Q: What surface of the target, a bacterial cupin type-2 domain-containing protein, does this 70-residue minibinder cover?

Target: MPPSFGNLFAGLGCPVEGEVFEDLLRLGRLRIERILSSEYRDGELYDQSQDEWVCLLQGTARLWIDGETVRLEAGDYRFIPAHTPHRVLETSREPHCLWLAVHLHPEGGEEPVAPSE

Starting binder: RLTSAEQAQRIARLVQSEEFERLASAESRAYIRSQLAIVLRAAREKGELSDEFNYELRKLRRSIHVYFPQ

Structure prediction before any mutation:
Amino acid sequence: MPPSFGNLFAGLGCPVEGEVFEDLLRLGRLRIERILSSEYRDGELYDQSQDEWVCLLQGTARLWIDGETVRLEAGDYRFIPAHTPHRVLETSREPHCLWLAVHLHPEGGEEPVAPSE
Amino acid sequence: RLTSAEQAQRIARLVQSEEFERLASAESRAYIRSQLAIVLRAAREKGELSDEFNYELRKLRRSIHVYFPQ
């Protein structure tokens, strides 16, 4: 189990190559993680089965979410519902982006759902 | 297009390669190996079609992307 308390800004001095994920909570269907991202552009497109609430704590970023481009600054948050295609378009270098992400997974670990015709 | 299981197998091979050893710092290699272990455990315990496997795999894919951007 991760510790019951901590500071989201601790340990930011570590070298970062790409993205580093830290588990903060794993409780049933709930996952909370911290993400430290080096500068990058044109991240992969994702379409995921869990709901995600994400907050940018440090840095700046641009996201593409289901046809909408959103610019985030520190303190901004966004909810990304399950099955919503999204990608990171760019993240800042100085400072690196620090994210807090909350995921709510579906019950029972659902099987992939075939598209309706 | 690769299945999630095939993506995990590809990353497992990349992590063992001399190229990865050269490209990544010792800290990054340790981190990436720990994430791969989590992905492989999720596959064994929850199955390769599970939401947990795909969630862990996505994080591993994001972490390794800087070294192998494809």

A: It covers several strands and their adjoining loops. The target offers acidic Glu17, Glu19, Asp23, Glu33 and Glu44, basic Arg26 and Arg31, and the rings of Phe21, Tyr46, His103 and His105. The binder meets them mainly with its fourth helix, assisted by its third. All structures and binding outcomes here come from computation, not measurement.

Q: The first trial changes binder Leu23 to Tyr, Ala24 to Ile and Lys59 to Phe. What happens?

A: This is predicted to be strongly deleterious, leaving no reliable pose. Leu23 and Ala24 only graze target Glu17, whereas Lys59, in the fourth helix, lies against target Phe21 and pairs with Asp23 and Glu33. Phenylalanine cannot form those salt bridges, a plausible cause.

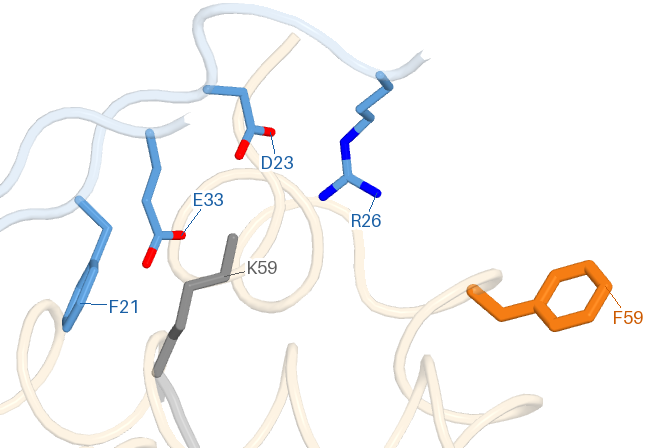
Lys59 to Phe overlaid on the baseline pose near target Phe21, Asp23 and Glu33, with the old side chain gray, the new orange and target residues blue. These views use one predicted model apiece and draw its polar contacts as dashes; the discussion ignores those that don't recur across predictions.

Q: What about Tyr55 to Glu, Arg58 to Tyr and Arg61 to Gln?

A: Expect them to hurt badly; the binder's placement becomes uncertain. Tyr55 rests on target Arg31, Glu33, His103 and His105, while the two arginines pair with target Glu52 and Glu44. Losing a ring and positive charge beside these acids is probably costly.

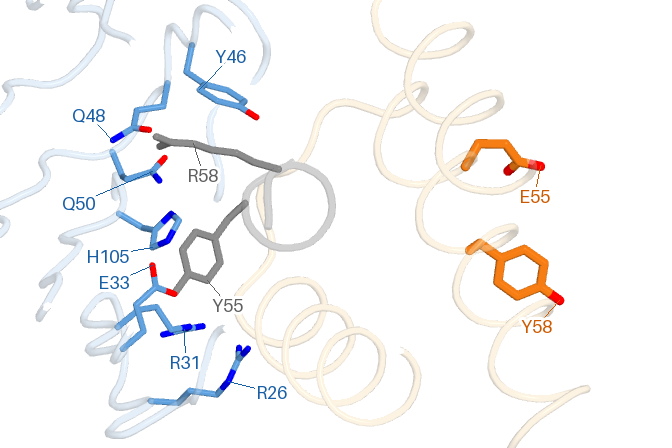
Tyr55 to Glu and Arg58 to Tyr overlaid near target Arg31, Glu33 and Tyr46.

Q: And Asp51 to Trp with Tyr55 to Leu?

A: The pair is predicted to be damaging. Trp51 gives up aspartate's hydrogen bond to target Ser49 and reaches Arg29, Arg31 and His105. Leu55 retains only target His105, and binder Glu52 and Glu56 lose their salt bridges. The new packing apparently cannot compensate.

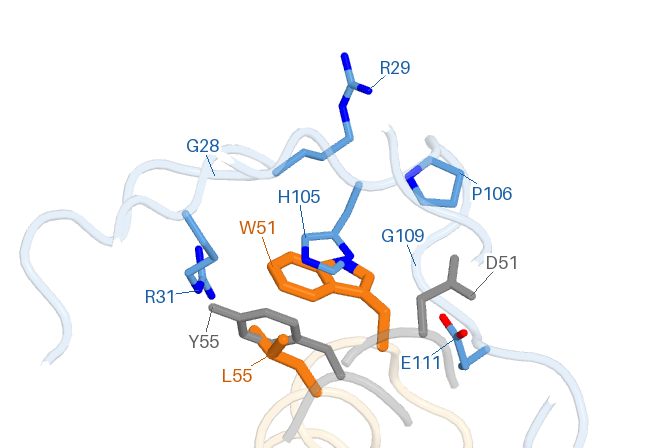
Asp51 to Trp and Tyr55 to Leu beside target Arg29, Arg31 and His105.

Q: How do Tyr31 to Phe, Glu56 to Tyr and Lys59 to Val fare?

A: They are predicted to be highly damaging, with no trustworthy complex. Tyr31, in the third helix, hydrogen-bonds to the backbone of target Phe21, and Glu56 pairs with target Arg26. The replacements remove Tyr31's hydroxyl and the charges of Glu56 and Lys59, so several polar links may fail together.

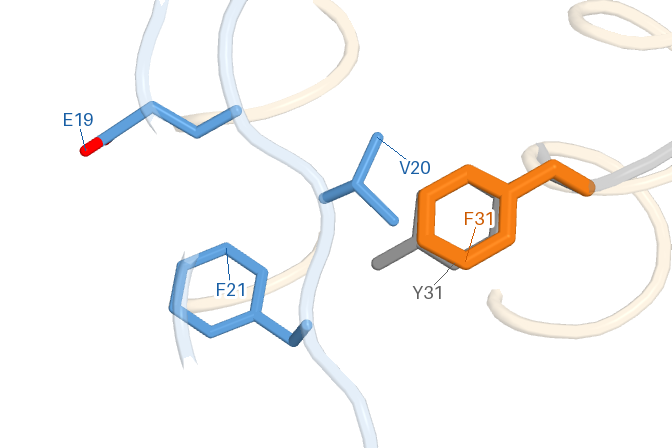
Tyr31 to Phe overlaid near target Val20 and Phe21.

Q: Suppose Tyr31 to Phe comes with Asp51 to Glu and Lys59 to Arg?

A: That is expected to hurt. Phe31 packs against target Val20 and Phe21 but lacks the backbone hydrogen bond. Glu51 keeps target Ser49 and Pro106 while losing Gly109 and Glu110. Arg59 preserves lysine's partners, so suspicion falls on the other two mutations.

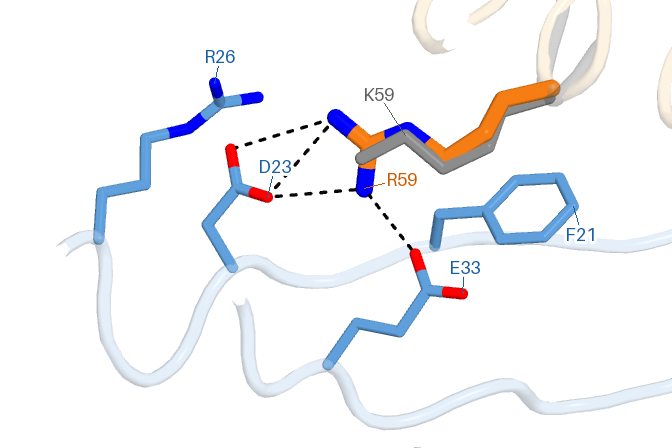
Lys59 to Arg among target Phe21, Asp23, Arg26 and Glu33.

Q: What follows from Ala24 to Asp, Tyr55 to Phe and Tyr67 to Arg?

A: A strongly deleterious result is predicted, and the docking is unresolved. Phe55 lacks the hydroxyl that bonds to target Glu33. Arg67 removes a ring resting on target Glu17, and Asp24 adds negative charge near that acid. Any of these could contribute.

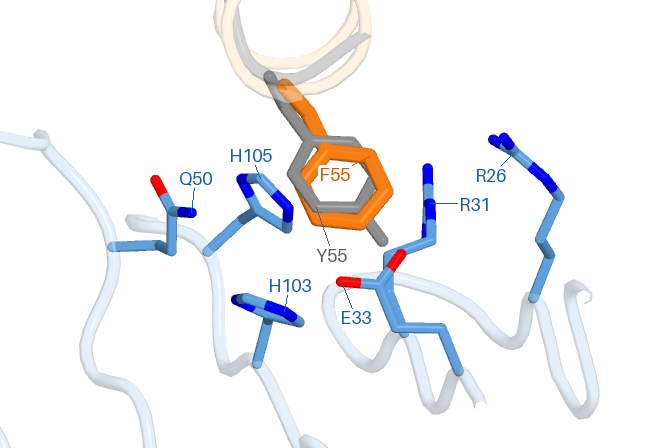
Tyr55 to Phe near target Arg31, Glu33, His103 and His105.

Q: How about Lys59 to Ile, Arg62 to Gln and Val66 to Asn?

A: These are expected to hurt greatly, and no dependable pose emerges. Arg62 pairs with target Glu19 and lies along Phe21 and Tyr46; Val66 covers target Glu17 and Gly18. Neutralizing positions 59 and 62 likely leaves the target's acids without partners.

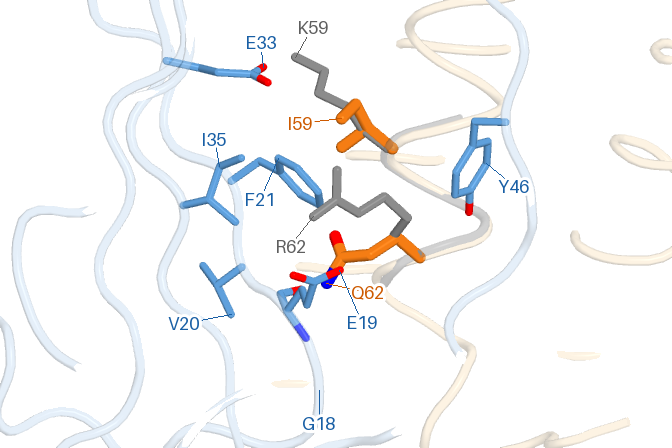
Lys59 to Ile and Arg62 to Gln overlaid near target Glu19, Phe21 and Glu33.

Q: And Tyr31 to Ile, Glu52 to Tyr and Tyr55 to Arg?

A: The prediction is severely damaging, without a credible bound arrangement. Binder Glu52 normally bridges target Arg26 and Arg31. Removing its charge while placing Arg55 nearby could turn attraction into repulsion, and Ile31 cannot supply tyrosine's hydrogen bond.

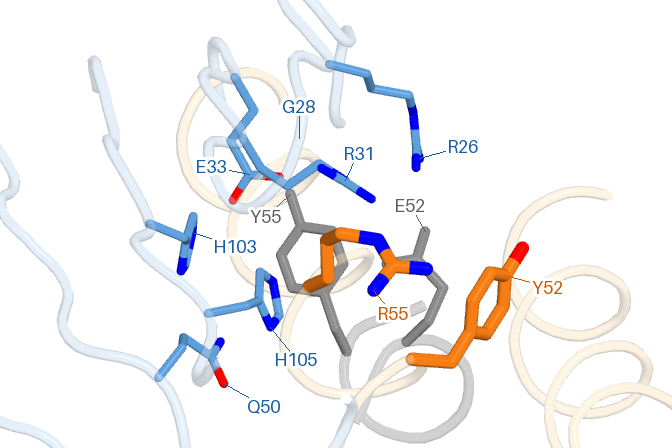
Tyr55 to Arg and Glu52 to Tyr overlaid near target Arg26, Arg31 and Glu33.

Q: What do Glu52 to Asp and Arg62 to Lys do?

A: They are predicted to be deleterious despite preserving charge. The shorter Asp52 keeps target Arg31, misses Arg26 and sits near acidic Glu110. Lys62 still contacts target Phe21 and Tyr46 but loses the Glu19 salt bridge. Reach and shape seem to matter too.

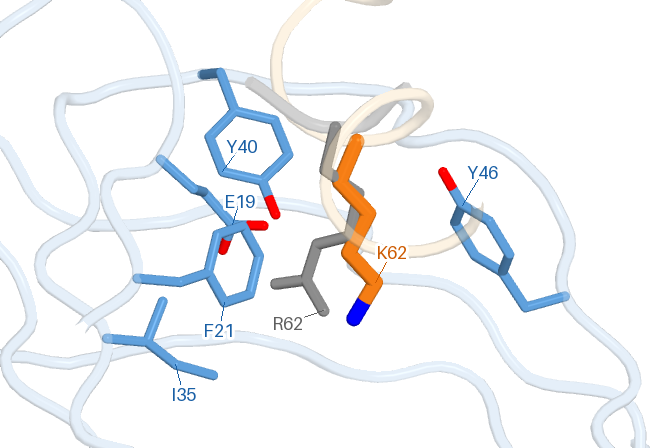
Arg62 to Lys beside target Glu19, Phe21 and Tyr46.

Q: What of Glu56 to Gln, Arg61 to Met and Arg62 to Leu?

A: Together they are expected to hurt severely, leaving the binding mode undetermined. These neutral side chains cannot reproduce the salt bridges to target Arg26, Glu44 and Glu19, respectively, which probably explains the loss.

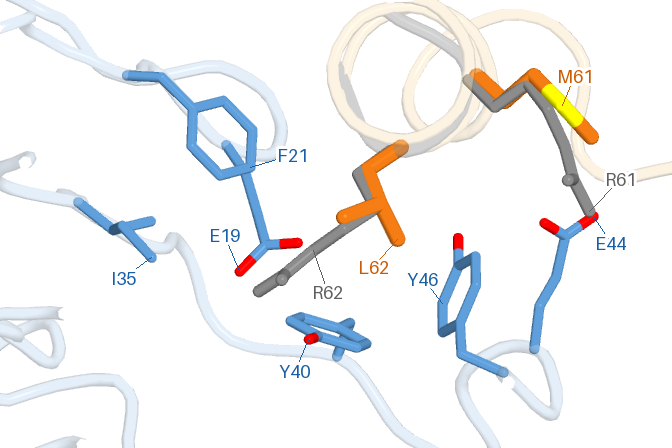
Arg62 to Leu and Arg61 to Met overlaid near target Glu19, Glu44 and Tyr46.

Q: How does Arg62 to Lys do alongside Ser25 to Leu and Glu52 to Val?

A: The set is predicted to be very damaging; no pose is convincing. Ser25, in a loop, only brushes target Glu17. Val52 cannot pair with either target arginine, perhaps compounding the loss of target Glu19 seen earlier with Lys62.

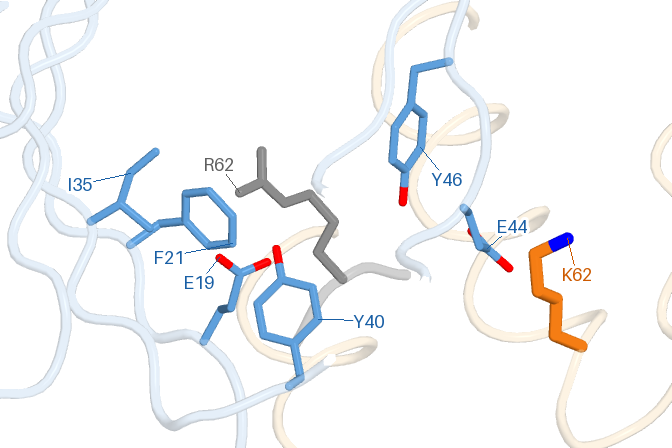
Arg62 to Lys overlaid near target Glu19, Phe21 and Tyr46.

Q: And Asn54 to Gln with Tyr67 to Phe?

A: This is predicted to be beneficial, and both mutations enter the baseline. Position 54 has no persistent target contact before or after. Phe67 still rests on target Glu17 without tyrosine's hydrogen bond, and binder Ser25 now hydrogen-bonds to Glu17. That exchange may account for the gain, though neither mutation is isolated.

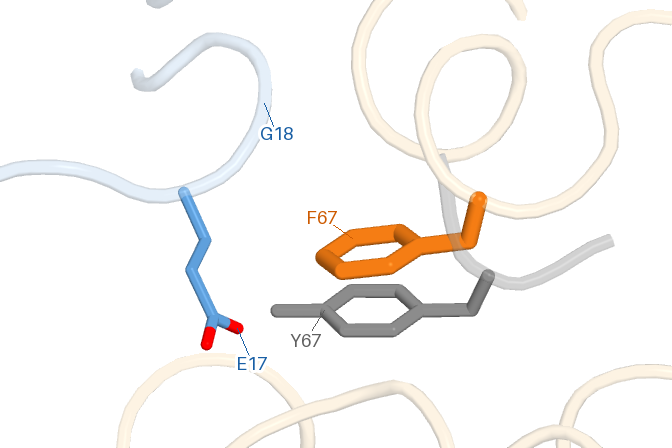
Tyr67 to Phe beside target Glu17 and Gly18.

Q: From there, what about Tyr31 to Lys, Arg61 to Leu and Ser63 to Arg?

A: They are expected to hurt substantially, with no settled position for the binder. Lys31 removes the ring on target Val20, and Leu61 cannot pair with target Glu44. Ser63 hydrogen-bonds to the backbone of target Glu19, where arginine may be too bulky.

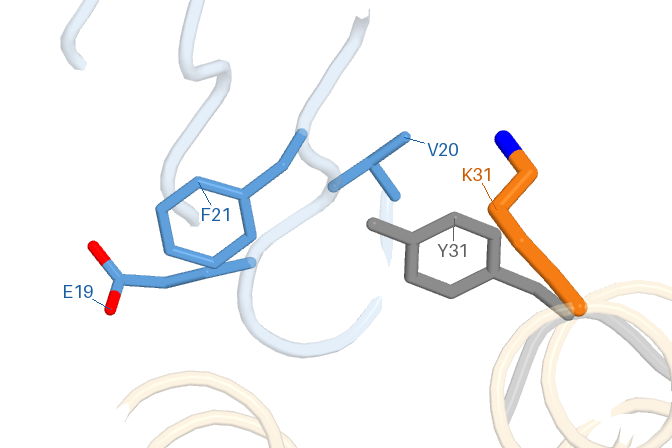
Tyr31 to Lys overlaid near target Glu19, Val20 and Phe21.

Q: What comes of Gln35 to Ile, Glu56 to Ser and His65 to Ser?

A: The trial is predicted to be sharply deleterious, and the complex is poorly defined. Gln35 merely skims target Phe21. His65, however, bonds to the backbone of target Asp42 and covers Gly43 and Glu44. Serine is probably too short to replace it, or to reach target Arg26 from position 56.

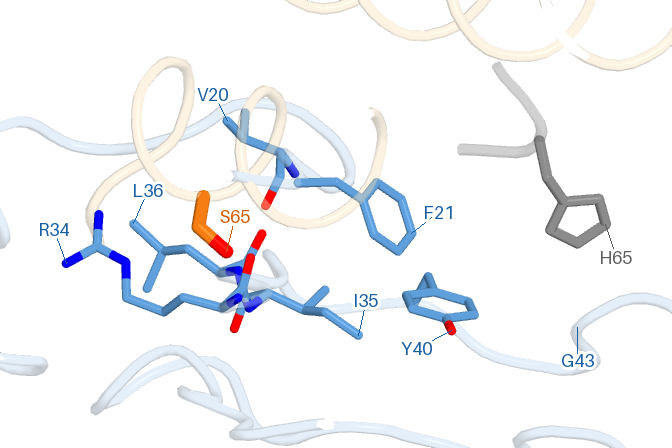
His65 to Ser overlaid near target Tyr40 and Gly43.

Q: And Ser28 to Lys, Asp51 to Met and Lys59 to Arg?

A: Heavy damage is predicted, with the pose left in doubt. Ser28 hydrogen-bonds to target Glu17, and Asp51 to target Ser49. Longer side chains may disrupt these close contacts; Arg59, which earlier kept lysine's partners, is a less likely culprit.

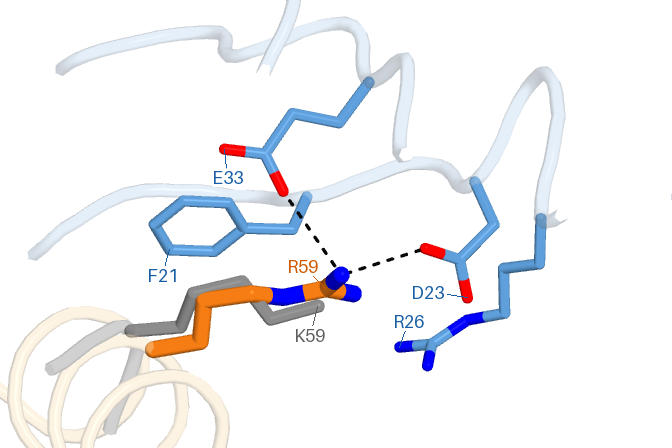
Lys59 to Arg near target Phe21, Asp23 and Glu33.

Q: How do Leu23 to Ala, Glu52 to Arg and Phe67 to Trp turn out?

A: They are expected to hurt a great deal, yielding no firm model of binding. Arg52 puts positive charge where glutamate paired with target Arg26 and Arg31, so repulsion is plausible. Shrinking Leu23 and enlarging Phe67, both near target Glu17, may also contribute.

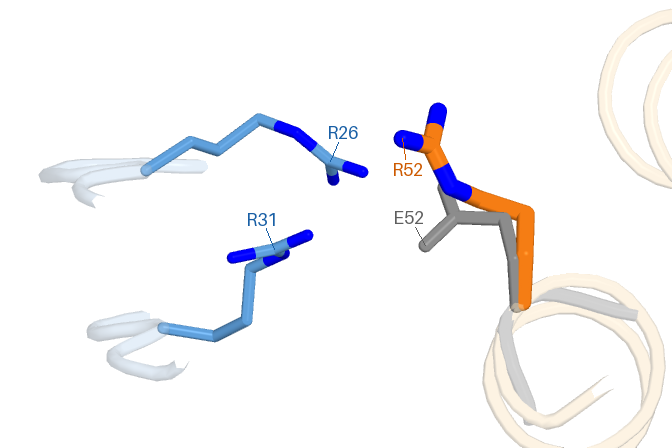
Glu52 to Arg overlaid near target Arg26 and Arg31.

Q: What about Gln9 to Glu, Leu49 to Arg and Tyr55 to Trp?

A: These are predicted to be advantageous and are carried forward. Positions 9 and 49 make no lasting target contact. Trp55 packs across target Arg31, Glu33, His103 and His105, hydrogen-bonding to Asp23 instead of Glu33. Binder Arg58 takes over the Glu33 salt bridge from Lys59. The broader ring plausibly fills this patch better, although the other mutations could matter.

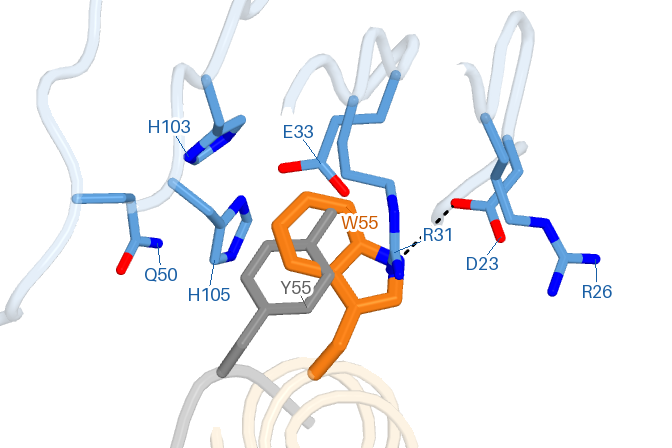
Tyr55 to Trp among target Asp23, Arg31, Glu33, His103 and His105.

Q: And Ser4 to Ala, Ala43 to Phe and Lys59 to Arg?

A: This combination is expected to help and becomes the baseline. Positions 4 and 43 have no stable target contacts. Arg59 keeps target Phe21 and Asp23 and regains Glu33, though it approaches positive Arg26 and Trp55 loses its hydrogen bond. Arginine's broad charged tip may span the acids better, but it also appeared in losing trials, so any benefit seems to depend on context.

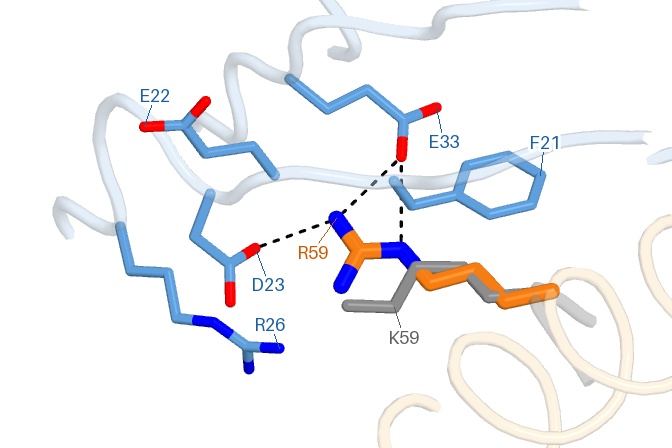
Lys59 to Arg beside target Phe21, Asp23, Arg26 and Glu33.

Q: What happens with Gln35 to Phe and Trp55 to Phe?

A: They are predicted to be strongly damaging. Phe35 gains packing on target Phe21, but Phe55 loses contact with target Glu33, as does binder Arg58. Binder Glu56 gains a bridge to target Arg31 yet sits near acidic Asp23. The smaller ring may unsettle this network, though Phe35 could share responsibility.

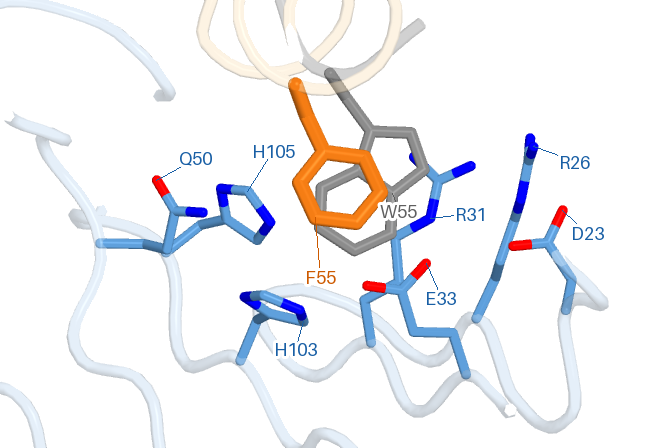
Trp55 to Phe among target Arg31, Glu33, His103 and His105.

Q: Which design is best overall?

A: The baseline carrying Ala4, Glu9, Phe43, Arg49, Gln54, Trp55, Arg59 and Phe67. It is predicted to be far better than the start, with a confidently modelled interface.

Final binder: RLTAAEQAERIARLVQSEEFERLASAESRAYIRSQLAIVLRAFREKGERSDEFQWELRRLRRSIHVFFPQ

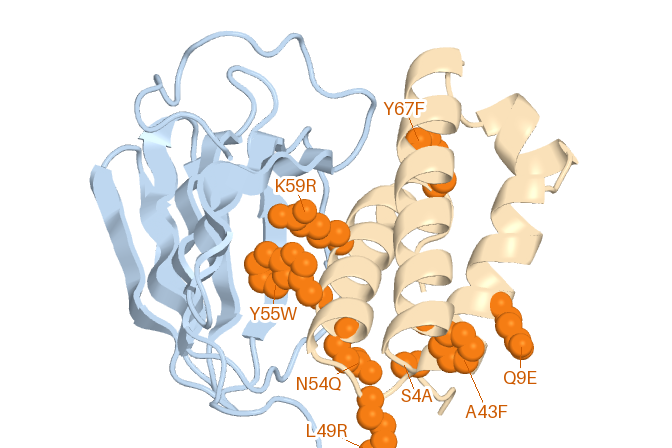
The final complex, with the target pale blue, the binder pale orange and side chains differing from the start as orange spheres.

Q: What does this target want from a binder?

A: The predictions favor matched charges along the fourth helix: glutamates at 52 and 56 facing target Arg26, with Glu52 also reaching Arg31, and arginines at 58, 59, 61 and 62 facing target Glu33, Asp23, Glu44 and Glu19. They favor a large ring at 55, preferably tryptophan, over target Arg31, His103 and His105.

Around this core, the favored design has Tyr31, Ser63 and His65 bonding to the target backbone, and Ser25, Ser28 and Phe67 meeting target Glu17. Because mutations came in groups, individual preferences remain inferences. The predictions argue against neutralizing or reversing the paired charges, shortening side chains at 52 or 62, removing Tyr31's hydroxyl, and shrinking the ring at 55.